# Editing a nanobody against a DUF503 protein

The target is a bacterial DUF503 domain-containing protein.

Target sequence: MTAVGLLTVDLQIPGSRSLKSKRKVVKSIVARLRQRFNVAVAEVDYLDKWQRCLIGVSAVSNDARHVDSQLRKALDSIEGMGLAVILDFEIEIL

Starting nanobody, numbered sequentially along the chain: QVQLQESGGGTVQPGGSLKLSCSAAPELTLSEYSVGWFRQAPGQEREFVAGILWPGGTTYYADSVKGRFTISRDNAMNAVYLQMNSVKAEDTAVYYCAASRRGRLRDRIEDIEYWGQGTQVTVSS

Every structure and outcome here is a computed prediction, not a laboratory measurement.

## Y60K

What follows when Tyr60, in the nanobody's CDR2, becomes lysine?

Prediction: The variant is predicted to bind more tightly and becomes the working design. Tyrosine had no steady target contact, whereas lysine hydrogen-bonds to the backbone of target Leu87 and packs against Asp88. A flexible, positive side chain plausibly suits this acidic strand, although the nanobody's Leu53 and Pro55 lose some packing.

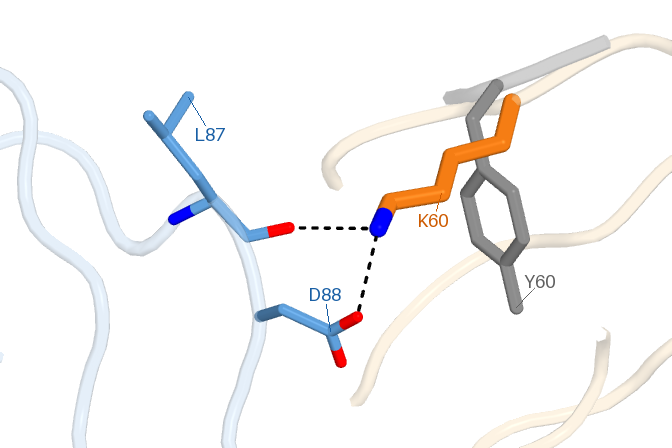
Y60K beside target Leu87 and Asp88, with the old side chain gray, the new one orange and target residues blue. Dashes in these pictures mark polar contacts in a single prediction; some don't hold up in repeat predictions, and the text doesn't count them.

## G56K and R104H

How does the working design respond to lysine at CDR2 position 56 together with histidine at CDR3 position 104?

Prediction: Predicted affinity is far lower, with no reliable pose, so both edits are dropped. Gly56 only grazed target Glu79, while Arg104 packed against Glu90 and formed a salt bridge with it. Shorter, mostly neutral histidine may fail to replace that bridge, but either edit could be responsible.

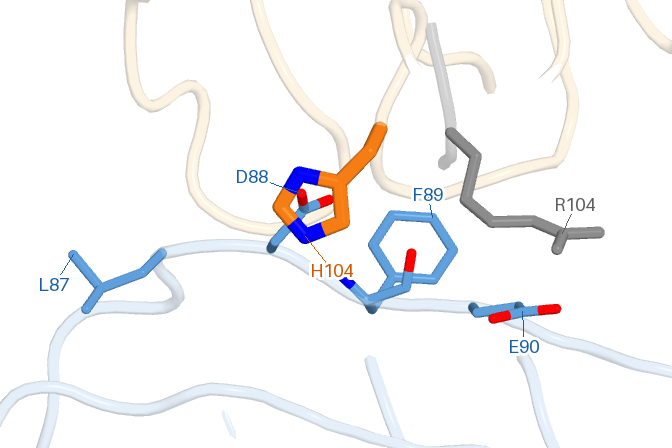
R104H overlaid on the earlier pose, near target Asp88 and Glu90.

## G103Y

What does tyrosine do in place of CDR3's Gly103?

Prediction: This variant is expected to bind much more weakly and is set aside. Glycine lay lightly against target Phe89, and with tyrosine no dependable complex emerges. The ring may crowd the strand or disturb the loop's shape.

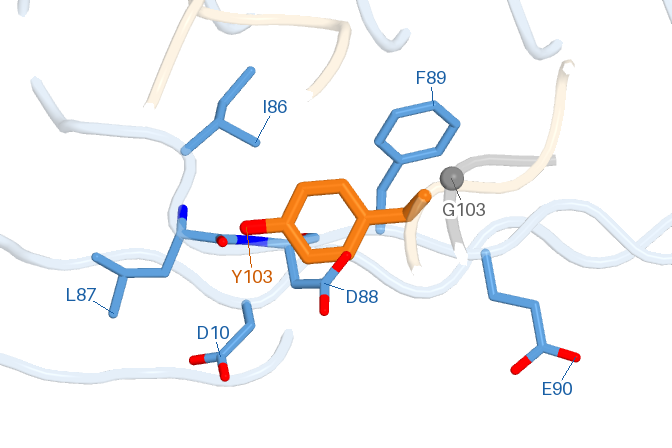
G103Y overlaid on the earlier pose, near target Asp88, Phe89 and Glu90.

## R101T

What happens when CDR3's Arg101 becomes threonine?

Prediction: Predicted affinity falls sharply, and arginine stays. It formed a salt bridge with target Asp68 and, despite their like charges, packed against Arg72, which also hydrogen-bonded to its backbone. Threonine yields no trustworthy pose, perhaps because it lacks arginine's reach and charged tip.

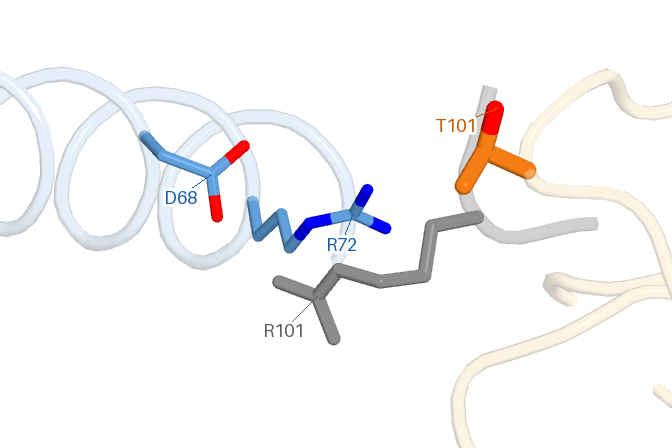
R101T with target Asp68 and Arg72.

## R101K

And if the same Arg101 becomes lysine?

Prediction: Binding is again predicted to be much weaker, the pose is uncertain, and the edit is discarded. Positive charge alone seems insufficient. Arginine's flat guanidinium group may pair with target Asp68 and lie against Arg72 in a way that lysine's amine cannot.

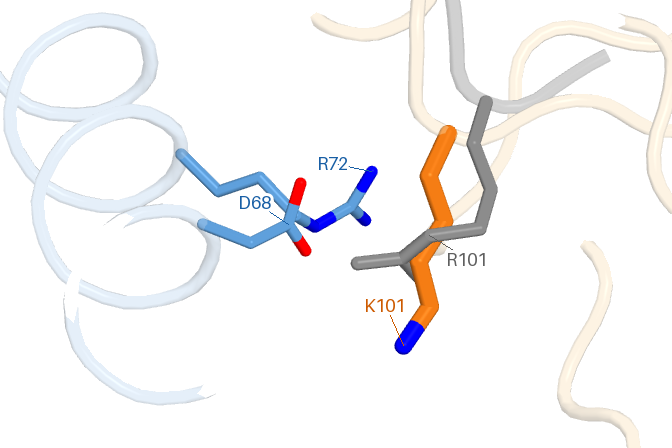
R101K with target Asp68 and Arg72.

## L53I and K60P

How do isoleucine at 53 and proline at 60, both in CDR2, affect the working design?

Prediction: Predicted affinity is far lower, and neither edit is kept. Leu53 only skimmed target Ile86, Leu87 and Asp88, while Lys60 hydrogen-bonded to Leu87's backbone and packed on Asp88. Proline cannot donate that bond and may distort the nanobody's backbone, but without a credible pose or separate edits, the cause remains open.

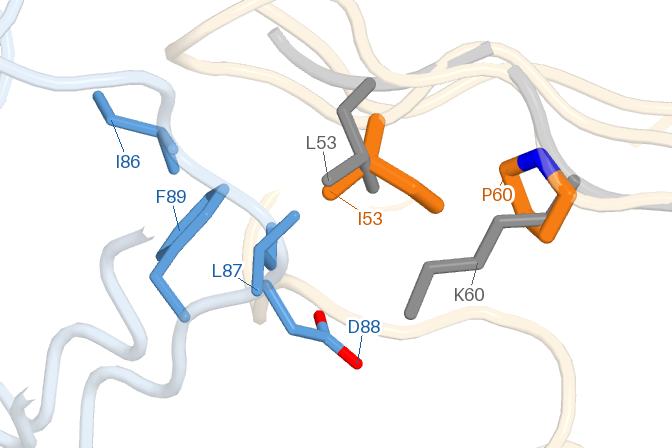
L53I and K60P overlaid on the earlier pose, beside target Ile86 through Phe89.

## T58I and K60R

What comes of changing CDR2's Thr58 to isoleucine and Lys60 to arginine?

Prediction: The variant is predicted to bind more weakly, so the working design stands. Isoleucine merely brushes target Val85 and Ile86, losing threonine's hydrogen bond to the Ile86 backbone. Arginine keeps the bond to Leu87's backbone but no longer packs on Asp88. Either loss could outweigh the packing that nanobody Leu53 regains on target Phe89.

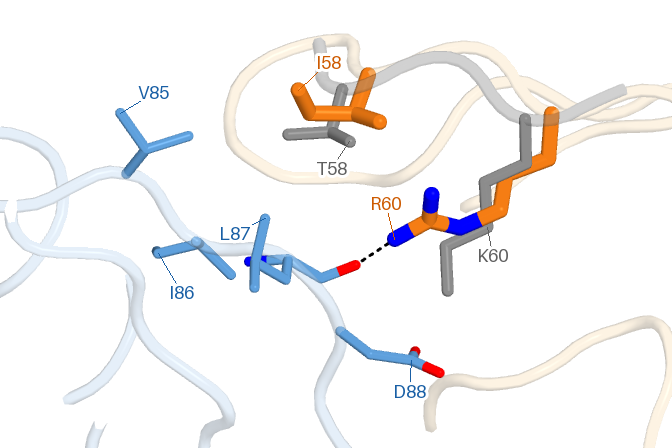
T58I and K60R along target Val85 through Asp88.

## G56P

What is the effect of proline at CDR2's Gly56?

Prediction: Predicted affinity drops steeply, and glycine is retained. Its faint contact with target Glu79 explains little, and the variant has no reliable pose. The loop may need a backbone conformation that glycine allows and proline forbids.

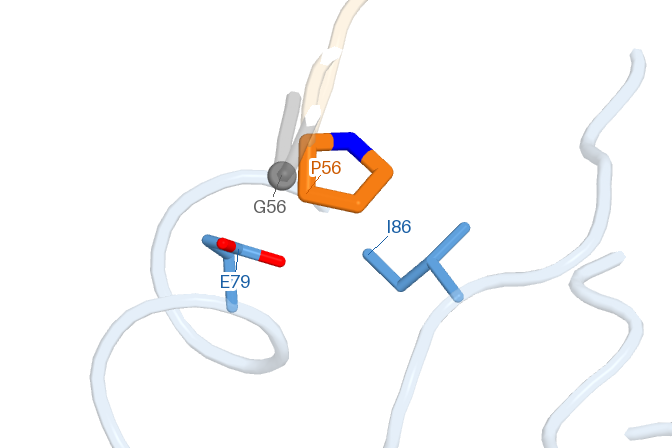
G56P with target Glu79 and Ile86.

## R102N

What happens when CDR3's Arg102 becomes asparagine?

Prediction: Predicted affinity is higher, and R102N joins Y60K in the working design. Arginine packed on target Ile91. Asparagine packs on both Glu90 and Ile91 and hydrogen-bonds to the Ile91 backbone.

Nearby, nanobody Gly103 gains a backbone-to-backbone hydrogen bond with target Phe89, and the backbone of Arg104 bonds to Asp88. The shorter side chain seems to let CDR3 settle along the target strand. In CDR2, Pro55 regains packing on Phe89, while Trp54 loses its packing on the helix residues Arg72 and Leu75.

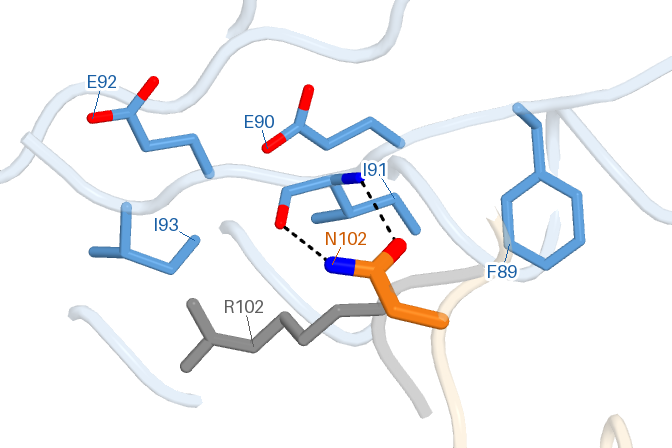
R102N beside target Phe89, Glu90 and Ile91.

## W54S and D111L

How does the design fare with serine replacing CDR2's Trp54 and leucine replacing CDR3's Asp111?

Prediction: It is predicted to bind more tightly, and both edits are carried forward. Tryptophan had only glancing contact with target Asp76 and Phe89, as serine does with Arg72 and Phe89. Aspartate sat close to the like-charged target Glu90, whereas leucine packs against it. Relief of that repulsion is a plausible explanation, though neither edit is tested alone and nanobody Asp107 now lies near the equally negative target Asp88.

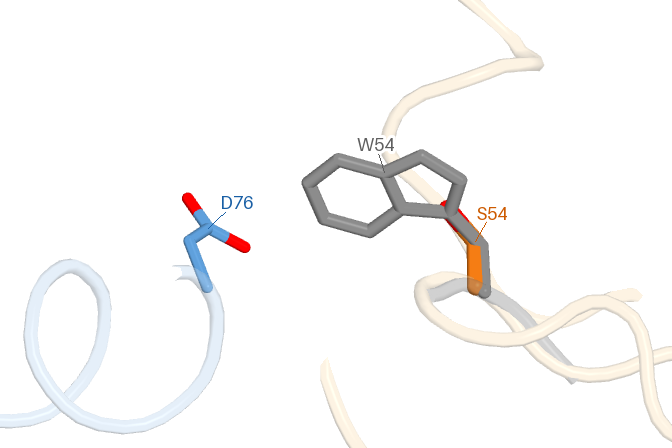
W54S with target Asp76.

## G56P with Ser54, Asn102 and Leu111

What does proline at 56 do in the updated working design?

Prediction: Binding is predicted to be much weaker here too, so Gly56 remains. This time proline packs against target Glu79 and Ile86, where glycine hardly touched Glu79. The added contacts do not explain the result, which may instead reflect strain in the loop.

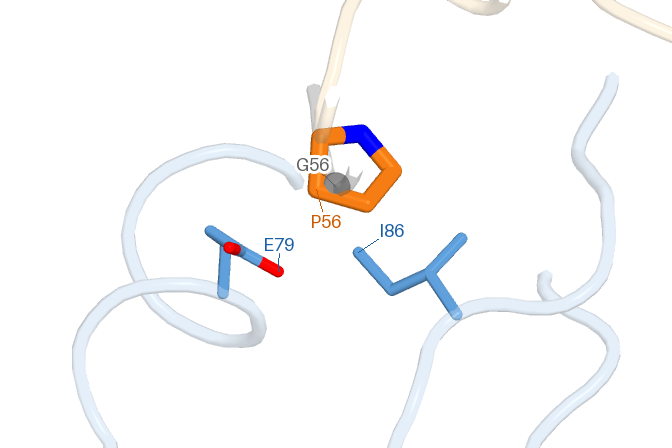
G56P beside target Glu79 and Ile86.

## R101W

How does tryptophan compare with arginine at CDR3 position 101?

Prediction: Predicted affinity is much lower, and the edit is dropped. Tryptophan packs on target Arg72, keeps the backbone hydrogen bond to it and removes the like-charge pairing. However, the salt bridge with target Asp68 becomes a plain hydrogen bond. Taken with threonine and lysine, this suggests that the site needs both arginine's charge and its shape.

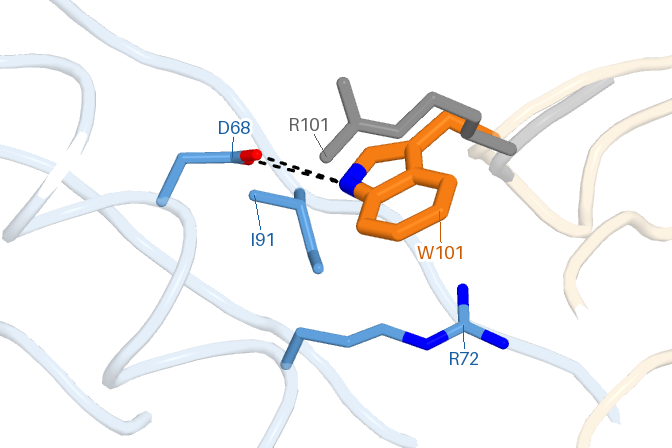
R101W among target Asp68, Arg72 and Ile91.

## R104E

What follows from reversing the charge of CDR3's Arg104?

Prediction: The variant is expected to bind far more weakly and is not kept. Glutamate preserves the backbone hydrogen bond and packing with target Asp88, but loses the salt bridge to Glu90 and puts negative charge beside Asp88. Attraction to this acidic strand appears to have turned into repulsion.

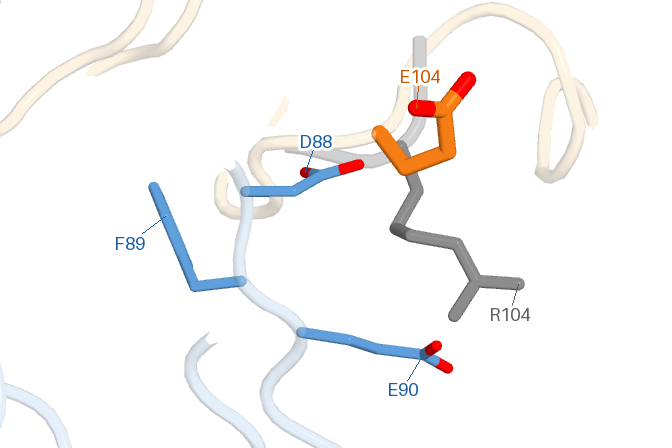
R104E beside target Asp88, Phe89 and Glu90.

## P55S

What happens when CDR2's Pro55 becomes serine?

Prediction: A large fall in affinity is predicted, and proline stays. It packed against target Leu75, Glu79 and Phe89, spanning helix and strand. Serine still packs on Leu75 and hydrogen-bonds to Glu79, but loses Phe89. The polar bond apparently cannot replace the fit of proline's rigid ring in this largely hydrophobic patch.

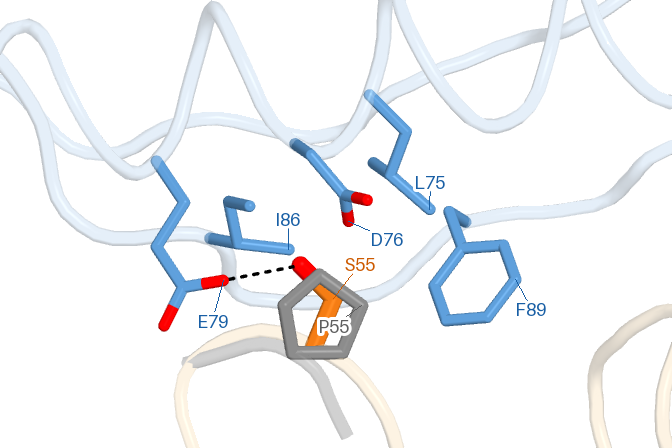
P55S among target Leu75, Glu79 and Phe89.

## G56R

What does arginine do at Gly56, close to the target's Glu79?

Prediction: Predicted affinity is far lower, so the working design is unchanged. Although arginine could in principle pair with the glutamate that glycine only grazed, no convincing pose forms. Together with the proline variants, this hints that the position needs glycine's small size or backbone freedom.

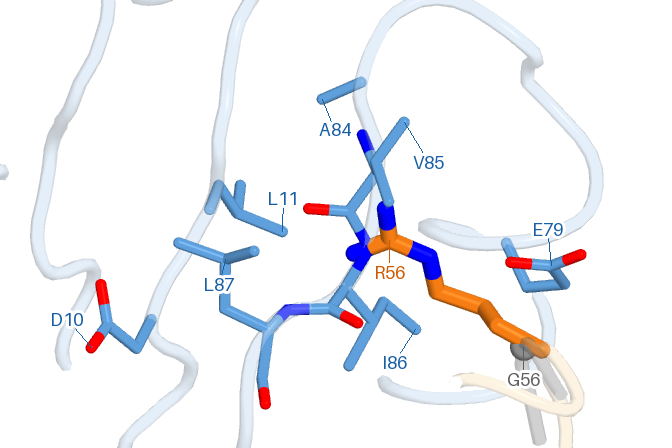
G56R overlaid on the earlier pose, near target Glu79, Val85 and Ile86.

## N102R and L105A

Within CDR3, what comes of restoring Arg102 while trimming Leu105 to alanine?

Prediction: The variant is predicted to bind much more weakly, and both edits are discarded. Arginine gives up asparagine's packing on target Glu90, though it packs on Ile91, bonds to it backbone to backbone and forms a salt bridge with Asp68. Meanwhile, nanobody Arg101 loses its own bridge to Asp68, Lys60 loses its bridge to Asp88, and Gly103 loses its bond to Phe89.

The two arginines may compete for Asp68. Neither residue at 105 has a steady target contact, but an effect on loop shape cannot be excluded.

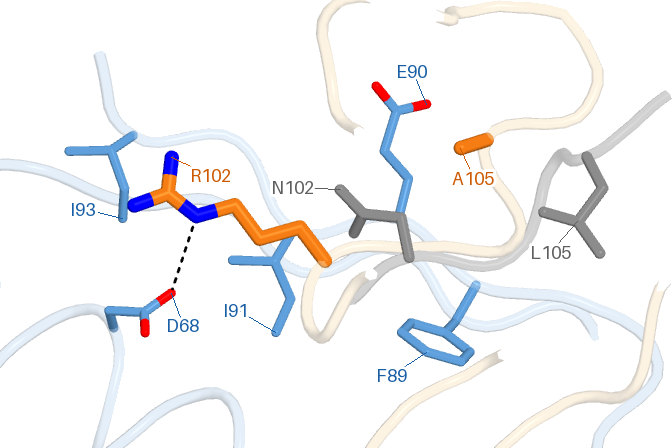
N102R and L105A, with target Asp68, Glu90 and Ile91.

## P55F

How does phenylalanine fare in place of CDR2's Pro55?

Prediction: Predicted affinity is much lower, and the edit is left out. Phenylalanine still packs on target Leu75 and Phe89 but trades Glu79 for Asp76. In CDR3, Asn102 and Gly103 lose their hydrogen bonds to the backbone of target Ile91 and Phe89. The larger ring may shift the nanobody off the strand, so hydrophobicity alone seems unable to replace proline's shape.

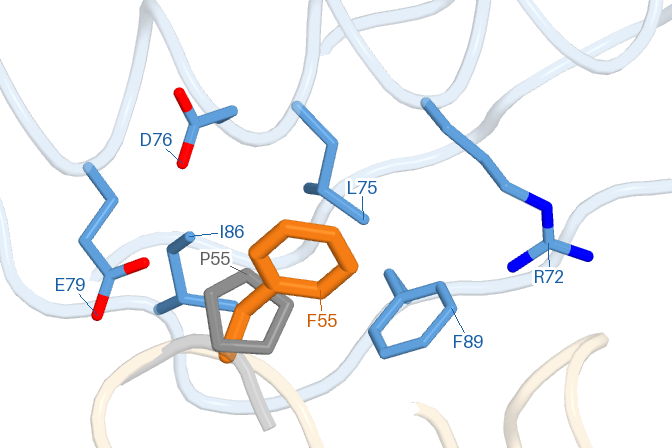
P55F among target Leu75, Asp76, Glu79 and Phe89.

## What the predictions favor

The best design carries W54S, Y60K, R102N and D111L. It has a confidently modelled interface and is predicted to bind far more tightly than the starting nanobody.

Final sequence: QVQLQESGGGTVQPGGSLKLSCSAAPELTLSEYSVGWFRQAPGQEREFVAGILSPGGTTKYADSVKGRFTISRDNAMNAVYLQMNSVKAEDTAVYYCAASRNGRLRDRIELIEYWGQGTQVTVSS

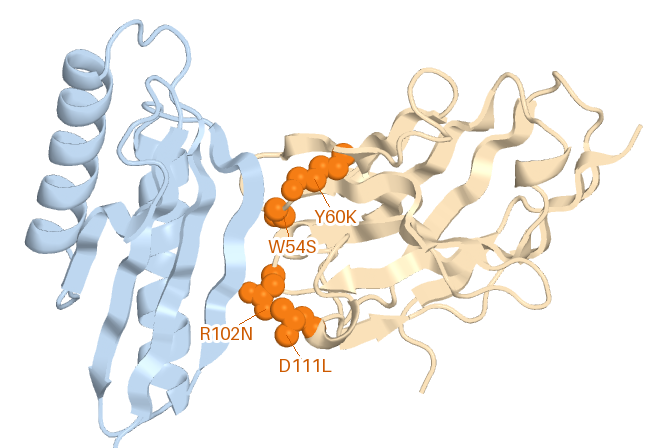
The final complex, with the target pale blue, the nanobody pale orange and side chains that differ from the start as orange spheres.

Along the target strand from Ile86 to Ile91, the predictions favor hydrogen bonds to the backbone. The nanobody supplies these through Thr58, Lys60, a short polar Asn102 and the backbone of Gly103. The strand's acids suit positive partners: Lys60 pairs with target Asp88, and Arg104 and Arg108 with Glu90, against which neutral Leu111 also packs.

On the helix side, the predictions favor arginine specifically at nanobody position 101, facing target Asp68, and compact, rigid proline at 55, against target Leu75, Glu79 and Phe89. Position 54 tolerates a small residue, at least alongside Leu111.

They disfavor replacing the nanobody's Gly56, adding bulk at Gly103, and placing negative charge at 104 between the target's Asp88 and Glu90. New contacts that come at the cost of the Arg101 salt bridge or CDR3's hydrogen bonds along the strand are also best avoided.